How does a binder grip a surface that mixes greasy side chains, acidic groups and exposed backbone? Nonpolar groups favor burial, while polar ones need partners to replace the water they lose. That is the problem posed by this site on a TfoX N-terminal domain-containing protein from Acidobacteriota.

The target: MLELTPQQVRVVEKLVEHGFQVVAFPLYASRVGVCKGECAALLEPVPGGGMRVLGEAFFLVAGNPSVRVKRGGRQVFVWKKEEVPVTPERERALAEFALELSAHLLAHA

The starting binder, a nanobody: DVQLVESGGGLVQAGGSLRVSCAASGRISSILVIGWFRQAPGKEREFVAAIFWNVDVTYYADSVKGRFTISRDSAKNTVYLQMNSLKPEDTAVYYCAAIVSSRPLSLRRPRSYAYWGQGTQVTVSS

Here is the predicted structure of the unmutated complex.
């Protein structure tokens, strides 16, 4: 059970206000997950501060966290037996998600 | 289309403990947050505690930190508020409420909550 400070709650509130959804991922039940479209990230509290991204943002495959895998001369996002190609459009979506998320986390730190 | 029913209120002596429950039914998949509020006679409704429906994340008002614990039993679609070290100033009607949208969100503001229970009376005698 993760108890948030007022500062940390305000970060989560602002994210939701700007269209992010709060989600739980099964393997990370004690982490605040946030998603928008097909992109997501895990957040963790900063002691004495707001929230930060744990690791990197990731693409959702069938609603689940995925990893990048190289298949010959191309890459895919994979979750179990499900995969989708890494495309310029998906790369841009992931980069924009990460940038927007980082901006909110810094502004409300 | 979310229904919330509180239970577990009653009379308890100062220093005692009480657990209130909030059972949710209906379109519970739309719930983002369950919050507890309280309203004493002649006072405005005030925020007590909140828990996210799908992730084990909680937030408390300063006046109850360390004394109250909010928790969830997902199998029963029920949220609990365990109230320990009760004081006469905790006397109030306790309401549970649900946030179901991504409108401007404030966990502490009653206006963020779309659905409300009918309340359960908690009375703490000195």
């Amino acid at each position: 059970m993760l108890e948030l400070t007022p500062q940390q709650v305000r970060v989560v509130e602002k994210l939701v206000e700007h269209g992010f959804q709060v989600v739980a991922f099964p393997l990370y039940a004690s982490r605040v997950g946030v998603c928008k479209g097909e992109c997501a990230a895990l957040l963790e509290p900063v002691p004495g501060g707001g929230m930060r991204v744990l690791g990197e943002a990731f693409f959702l495959v069938a609603g689940n966290p995925s990893v990048r895998v190289k298949r010959g001369g191309r890459q895919v996002f994979v979750w179990k037996k499900e995969e989708v190609p890494v495309t310029p459009e998906r790369e841009r979506a992931l980069a924009e998600f990460a940038l927007e998320l980082s901006a909110h986390l810094l502004a409300h730190a | 289309d979310v229904q919330l029913v509180e239970s577990g209120g009653g009379l308890v002596q100062a220093g005692g403990s009480l657990r209130v429950s909030c059972a949710a039914s209906g379109r519970i998949s739309s719930i983002l947050v369950i919050g507890w509020f309280r309203q004493a006679p002649g006072k405005e409704r005030e925020f007590v505690a909140a828990i996210f429906w799908n992730v084990d994340v909680t937030y408390y008002a300063d006046s109850v930190k360390g004394r109250f614990t909010i928790s969830r039993d997902s199998a029963k679609n029920t949220v609990y508020l365990q109230m320990n070290s009760l004081k006469p100033e905790d006397t109030a009607v306790y309401y549970c409420a649900a946030i179901v949208s991504s409108r401007p969100l404030s966990l502490r503001r009653p206006r963020s909550y779309a659905y409300w229970g009918q309340g359960t009376q908690v009375t703490v005698s000195s």

Numbering runs sequentially along each chain, not by an antibody scheme. All structures and outcomes here are computed rather than measured, and real binding may differ. Each candidate is built on, and compared with, the best design so far, called the template.

## Candidate 1: positions 106 and 108

Would you expect Ser106Thr with Arg108Lys to help this binder engage the target? No, the pair is predicted to hinder engagement. Both original residues lie in the binder's CDR3 loop and only graze the target's Glu13. Thr106 does likewise, while Lys108 makes no lasting contact. The shorter lysine may reach the acid less well, but neither change is tested alone.

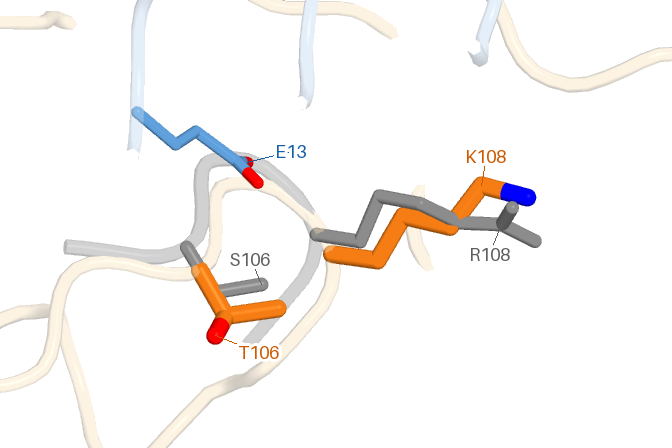
Ser106Thr and Arg108Lys beside Glu13, with old side chains in gray, new ones in orange and target residues in blue. The close-ups each come from a single predicted structure, whose polar contacts are dashed; a bond that most other predictions lack is treated as absent in the text.

## Candidate 2: position 107

What consequence does Leu107Ile have for binding? Essentially none is predicted, and the template stays. Leu107 in CDR3 rests against the target's Val9 and Glu13, and its backbone hydrogen-bonds to Glu13. Isoleucine gives up Val9 but keeps the rest, suggesting that the Val9 contact contributes little here.

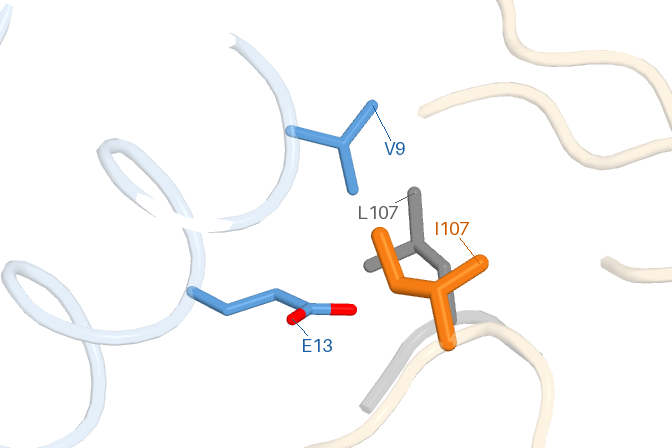
Leu107Ile with the target's Val9 and Glu13.

## Candidate 3: positions 59 and 108

Would you keep or drop Tyr59Trp with Arg108Lys? Drop it; predicted binding suffers badly. Tyr59 in the CDR2 loop lies against the target's Thr5, Pro6 and Val9, while Arg108 skims Glu13. The variant cannot be placed reliably on the target. The larger indole may not fit, although Lys108 could share the blame.

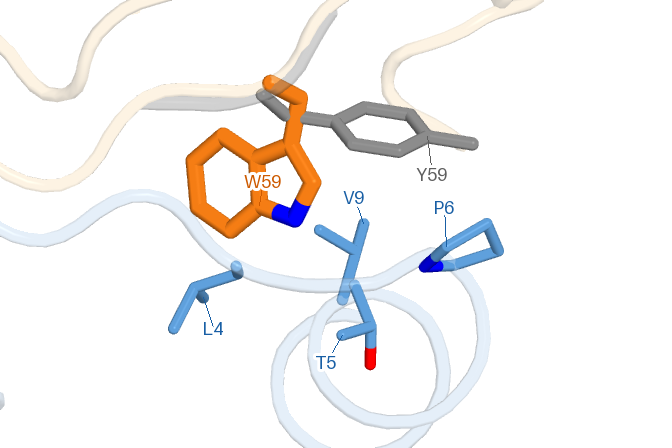
Tyr59Trp overlaid on the template's pose, near the target's Leu4, Thr5, Pro6 and Val9.

## Candidate 4: position 55

Would Val55Ala help or hurt the interaction? It is predicted to help, and this becomes the template. Val55 in CDR2 touches the target's Ala24; the smaller alanine touches Val23 as well. The binder's Asn54 gains a backbone-to-backbone hydrogen bond with Ala24, and its Leu105 now meets Glu17 through packing and a backbone hydrogen bond.

Trimming the side chain probably lets the loop settle closer, outweighing lost contacts from the binder's Ile51, Val57 and Tyr59 to the target's Met1, Leu2 and Thr5, respectively.

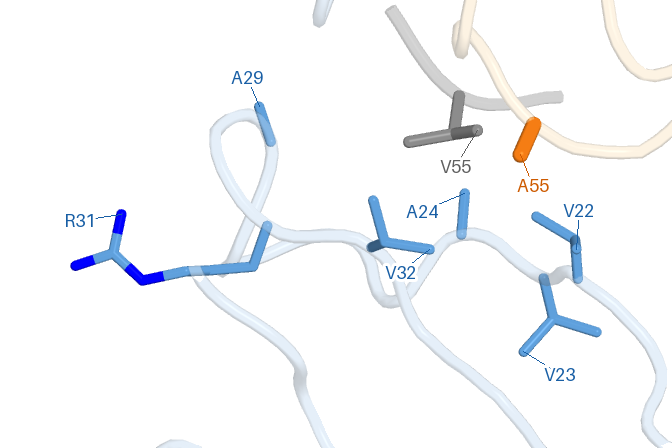
Val55Ala among target residues including Val22, Val23 and Ala24.

## Candidate 5: positions 106 and 107

Should Ser106Ile with Leu107Ile help the binder engage? No, weaker engagement is predicted. Position 106 still only brushes the target's Glu13, and 107 keeps its packing and hydrogen bond there, but the binder's Leu105 stops packing against Glu17. Adjacent β-branched residues may constrain the loop awkwardly. Leu107Ile alone is neutral on the earlier template, which casts some suspicion on Ile106.

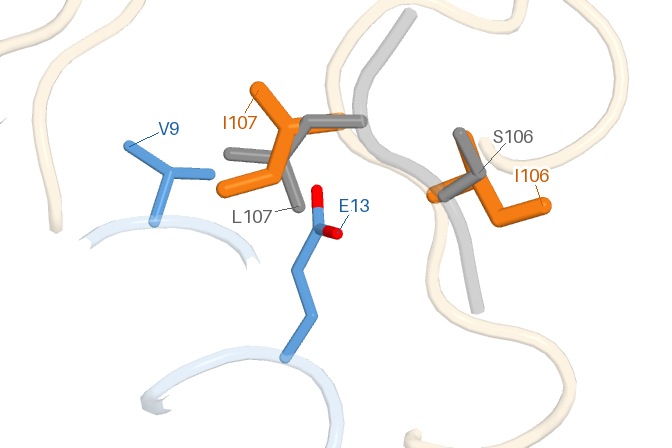
Ser106Ile and Leu107Ile near the target's Val9 and Glu13.

## Candidate 6: position 52

What does Phe52Leu do to binding? Predicted binding becomes much weaker. Phe52 in CDR2 covers Val12 on the target's helix and Val22 on a strand. With leucine, no dependable bound arrangement emerges. Both side chains are nonpolar, so the ring's size and flat shape probably matter for spanning this patch.

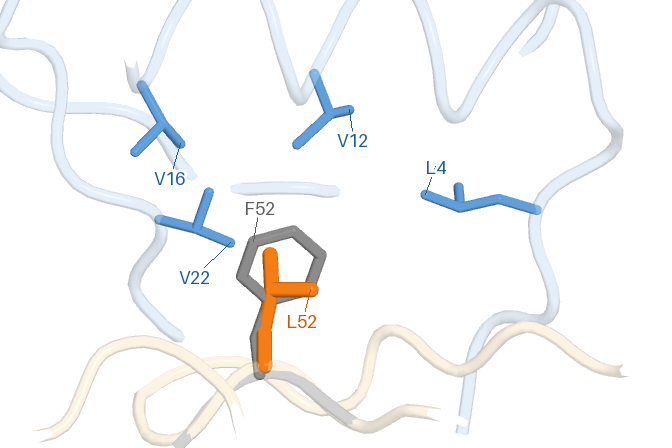
Phe52Leu overlaid on the template's pose, with the target's Leu4, Val12, Val16 and Val22.

## Candidate 7: position 102

Is the Ser102Pro variant one to keep or drop? Drop it; binding is expected to suffer greatly. Ser102 in CDR3 sits against the target's Val16, and the proline variant finds no convincing position on the target. Proline restricts the backbone and removes an amide hydrogen, which this version of the loop may tolerate poorly.

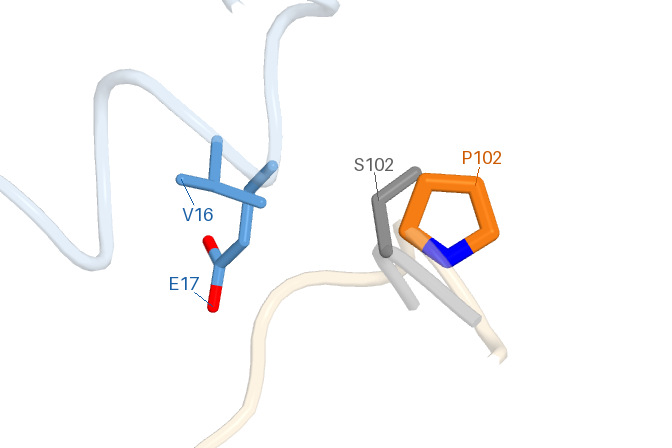
Ser102Pro overlaid on the template's pose, beside the target's Val16 and Glu17.

## Candidate 8: positions 104 and 105

Would Pro104Asp with Leu105Phe help or hurt? The pair should help, by prediction, and both changes enter the template. Asp104, like the proline, hardly reaches the target's Glu17. Phe105 keeps leucine's packing on Glu13, Val16 and Glu17 and its backbone hydrogen bond to Glu17.

Elsewhere, the binder's Ile51 regains Met1 and Tyr59 reaches Leu4, while Leu107 stops packing on Glu13. A broader ring could cover the helix better, or removing proline could relax the loop; the effects cannot be separated.

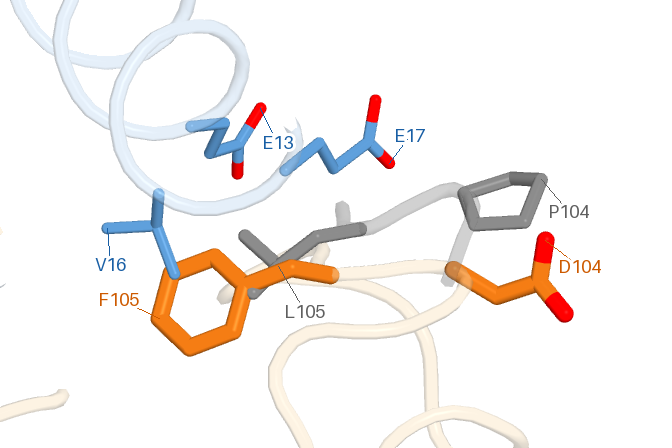
Pro104Asp and Leu105Phe by the target's Glu13, Val16 and Glu17.

## Candidate 9: positions 104 and 105

Would you expect Asp104Gln with Phe105Leu to aid engagement? No, predicted engagement seems unaffected, so the template stays. Gln104 remains at the fringe of the target's Glu17. Leu105 stops packing on Glu17 but retains the hydrogen bond, along with Glu13 and Val16. The Ile51, Tyr59 and Leu107 contact shifts from candidate 8 reverse. Since leucine does about as well here, that earlier gain may owe something to losing Pro104.

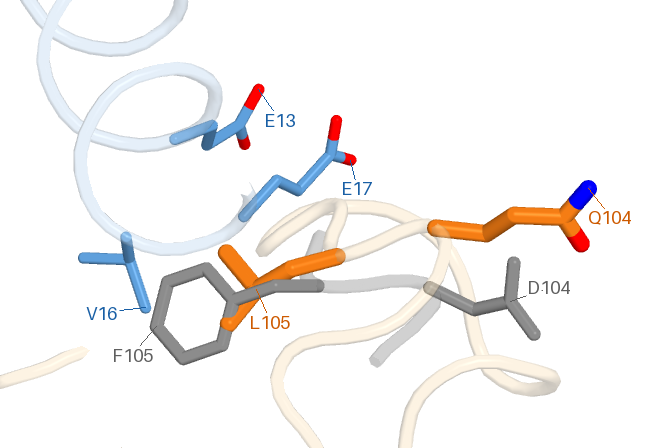
Asp104Gln and Phe105Leu by the target's Glu13, Val16 and Glu17.

## Candidate 10: positions 56 and 105

What consequence do Asp56His and Phe105Tyr have for binding? It is modelled as far weaker. His56 in CDR2 preserves aspartate's contact with the target's Met1 and backbone bond with Leu2. Tyr105 holds Glu13 and Val16 but loses both packing and hydrogen bonding to Glu17. The binder's Thr58 also loses a hydrogen bond to Leu2, and Tyr59 leaves Leu4. The added hydroxyl may displace CDR3, though histidine could also contribute.

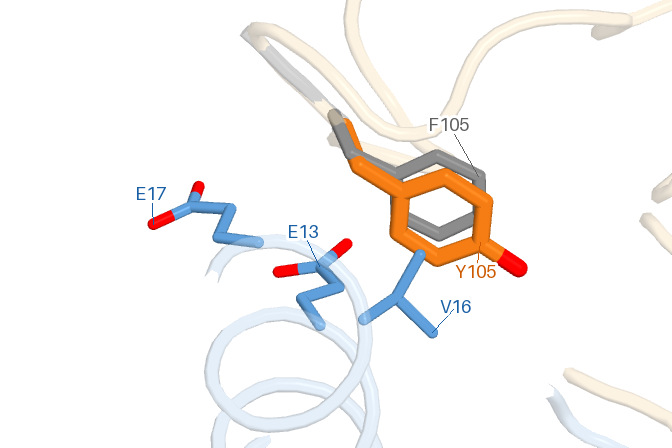
Phe105Tyr with the target's Glu13, Val16 and Glu17.

## Candidate 11: positions 57 and 102

Would you keep or drop Val57Tyr with Ser102Phe? Drop it; predicted binding falls sharply. Val57 in CDR2 nestles against the target's Leu4 and Val32, while Ser102 meets Val16. With both enlarged, the modelled complex is too uncertain to show contacts. Either ring might overcrowd a spot that suits a small residue.

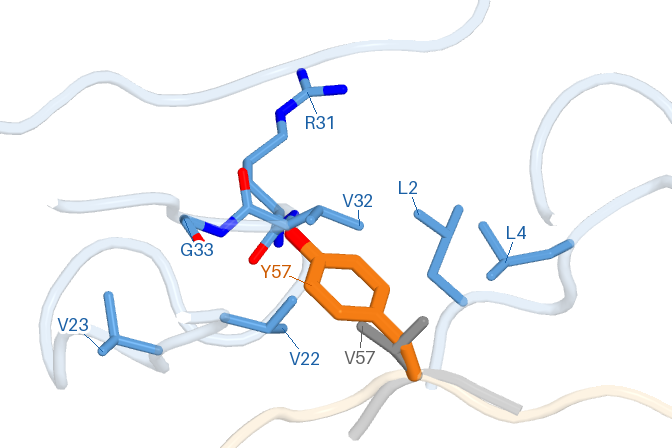
Val57Tyr overlaid on the template's pose, among target residues including Leu2, Leu4 and Val32.

## Candidate 12: positions 56 and 57

Would Asp56Phe with Val57Thr help or hurt? It is predicted to hurt severely. In the template, Asp56 meets the target's Met1 and Leu2, and Val57 meets Leu4 and Val32; the variant has no trustworthy pose. Threonine resembles valine in shape but would bring a hydroxyl into nonpolar surroundings. That is a plausible cost, though Phe56 is not cleared.

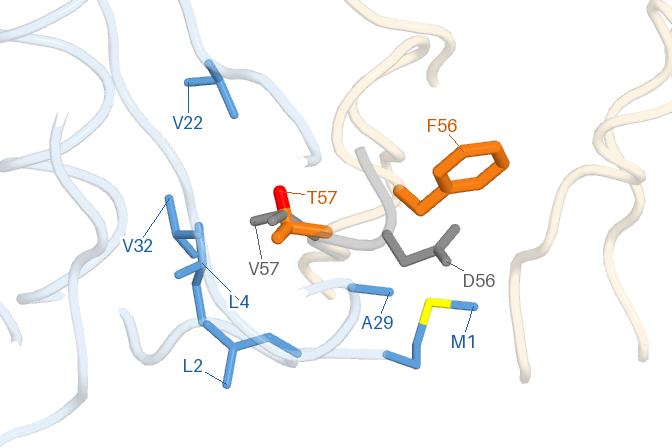
Asp56Phe and Val57Thr overlaid on the template's pose, near the target's Met1, Leu2, Leu4 and Val32.

## Candidate 13: positions 56 and 102

Should Asp56Tyr with Ser102Pro help the binder engage? Yes, stronger engagement is predicted, and both changes join the template. Tyr56 keeps the target's Met1 and the backbone bond with Leu2, and extends to Ala24 and Ala29. Pro102 touches Val16 as serine does, while the binder's Tyr59 loses Leu4.

The ring's extra nonpolar contact is a likely benefit. Proline alone fares badly in candidate 7, so its effect seems to depend on context, perhaps on Tyr56 or the intervening changes at 104 and 105.

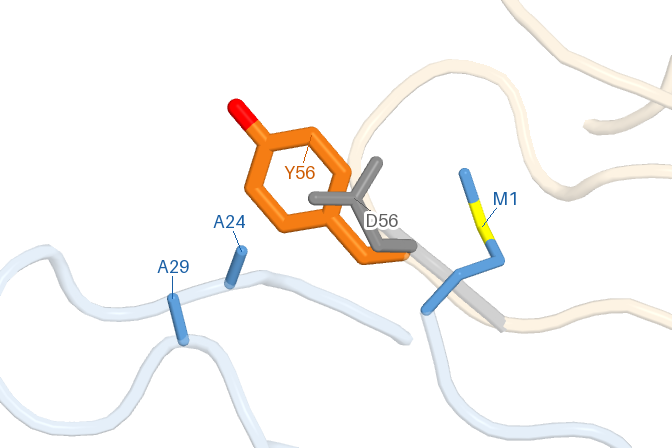
Asp56Tyr with the target's Met1, Ala24 and Ala29.

## Candidate 14: positions 58 and 106

What do Thr58Ala and Ser106Leu do to binding? Little is predicted to shift, and neither is adopted. Ala58 in CDR2 loses threonine's side-chain hydrogen bond to the target's Leu2, but keeps the Met1 contact and backbone bonds with Leu2 and Leu4. Leu106 merely skims Arg10 and Glu13. Backbone pairing appears to matter more at 58 than the hydroxyl.

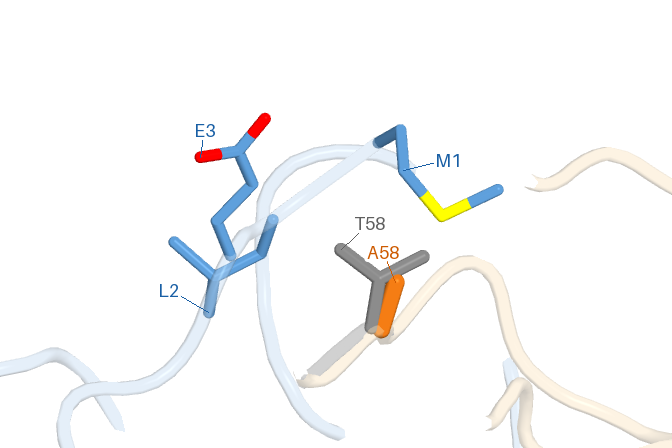
Thr58Ala beside the target's Met1, Leu2 and Glu3.

## Candidate 15: positions 57 and 106

Would you keep or drop Val57Glu with Ser106Ala? Drop it; expected binding suffers heavily. No credible complex is found. Ser106 only brushes the target's Glu13, so the likelier cause is at 57, where a carboxylate would replace valine against the target's greasy Leu4 and Val32. Burying an unpaired charge is costly.

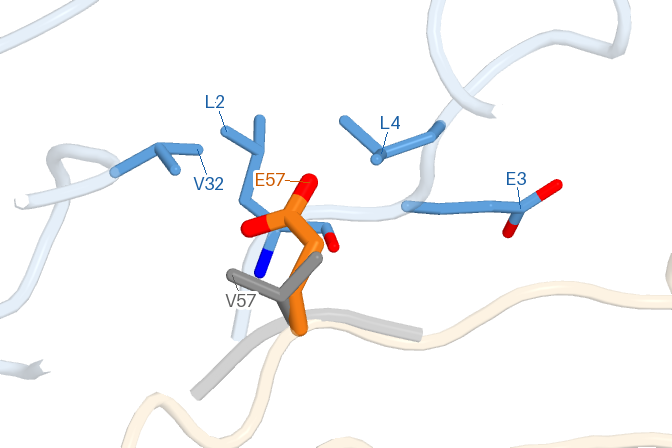
Val57Glu overlaid on the template's pose, with the target's Leu2, Glu3, Leu4 and Val32.

## Candidate 16: positions 58 and 106

Would Thr58Glu with Ser106Ala help or hurt? It should hurt greatly, according to the prediction. Glu58 retains the target's Met1 and the backbone bonds with Leu2 and Leu4, and Ala106 still grazes Glu13. Threonine's side-chain bond disappears, as do the binder's Ile51 contact with Met1 and Tyr59 contact with Thr5. Alanine at 58 loses that bond without evident harm, so glutamate's bulk or repulsion from the target's Glu3 may be responsible.

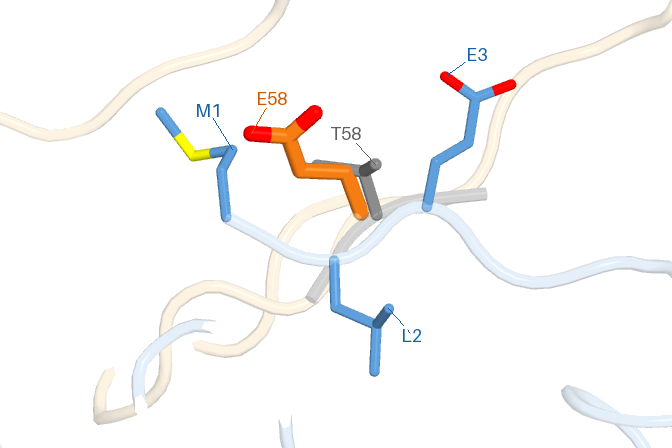
Thr58Glu beside the target's Met1, Leu2 and Glu3.

## What this target wants

The best design is candidate 13, carrying Val55Ala, Asp56Tyr, Ser102Pro, Pro104Asp and Leu105Phe. It is predicted to bind far better than the start, with a confidently modelled interface.

Its sequence: DVQLVESGGGLVQAGGSLRVSCAASGRISSILVIGWFRQAPGKEREFVAAIFWNAYVTYYADSVKGRFTISRDSAKNTVYLQMNSLKPEDTAVYYCAAIVSPRDFSLRRPRSYAYWGQGTQVTVSS

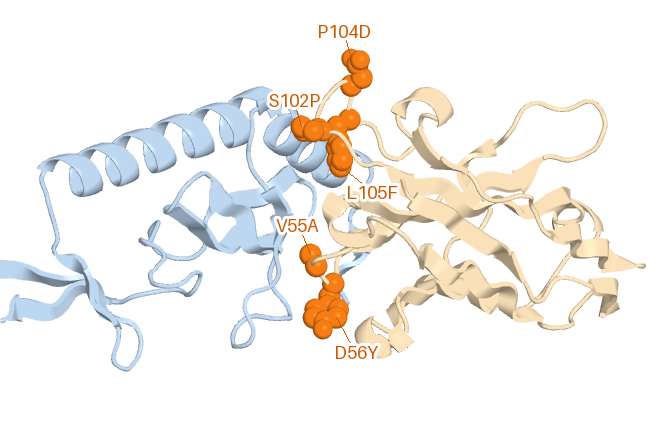
The final complex, with the target in pale blue, the binder in pale orange and side chains that differ from the start as orange spheres.

The predictions favor a CDR2 whose backbone pairs with the target's Leu2 and Leu4 through positions 56 and 58, and with Ala24 through Asn54. Around that pairing, they favor phenylalanine at 52 over the target's Val12 and Val22, a small residue at 55, tyrosine at 56 and 59, valine at 57, and threonine or alanine at 58.

In CDR3, they favor phenylalanine or leucine at 105 and leucine or isoleucine at 107, resting on the target's helix with backbone hydrogen bonds to Glu17 and Glu13, respectively. Aspartate and glutamine both serve at 104, while proline at 102 suits only some backgrounds.

They disfavor replacing Phe52 with leucine. On the evidence of paired changes, they also argue against polar or bulky residues at 57, glutamate at 58, tryptophan at 59, tyrosine at 105, β-branching at 106 and lysine at 108.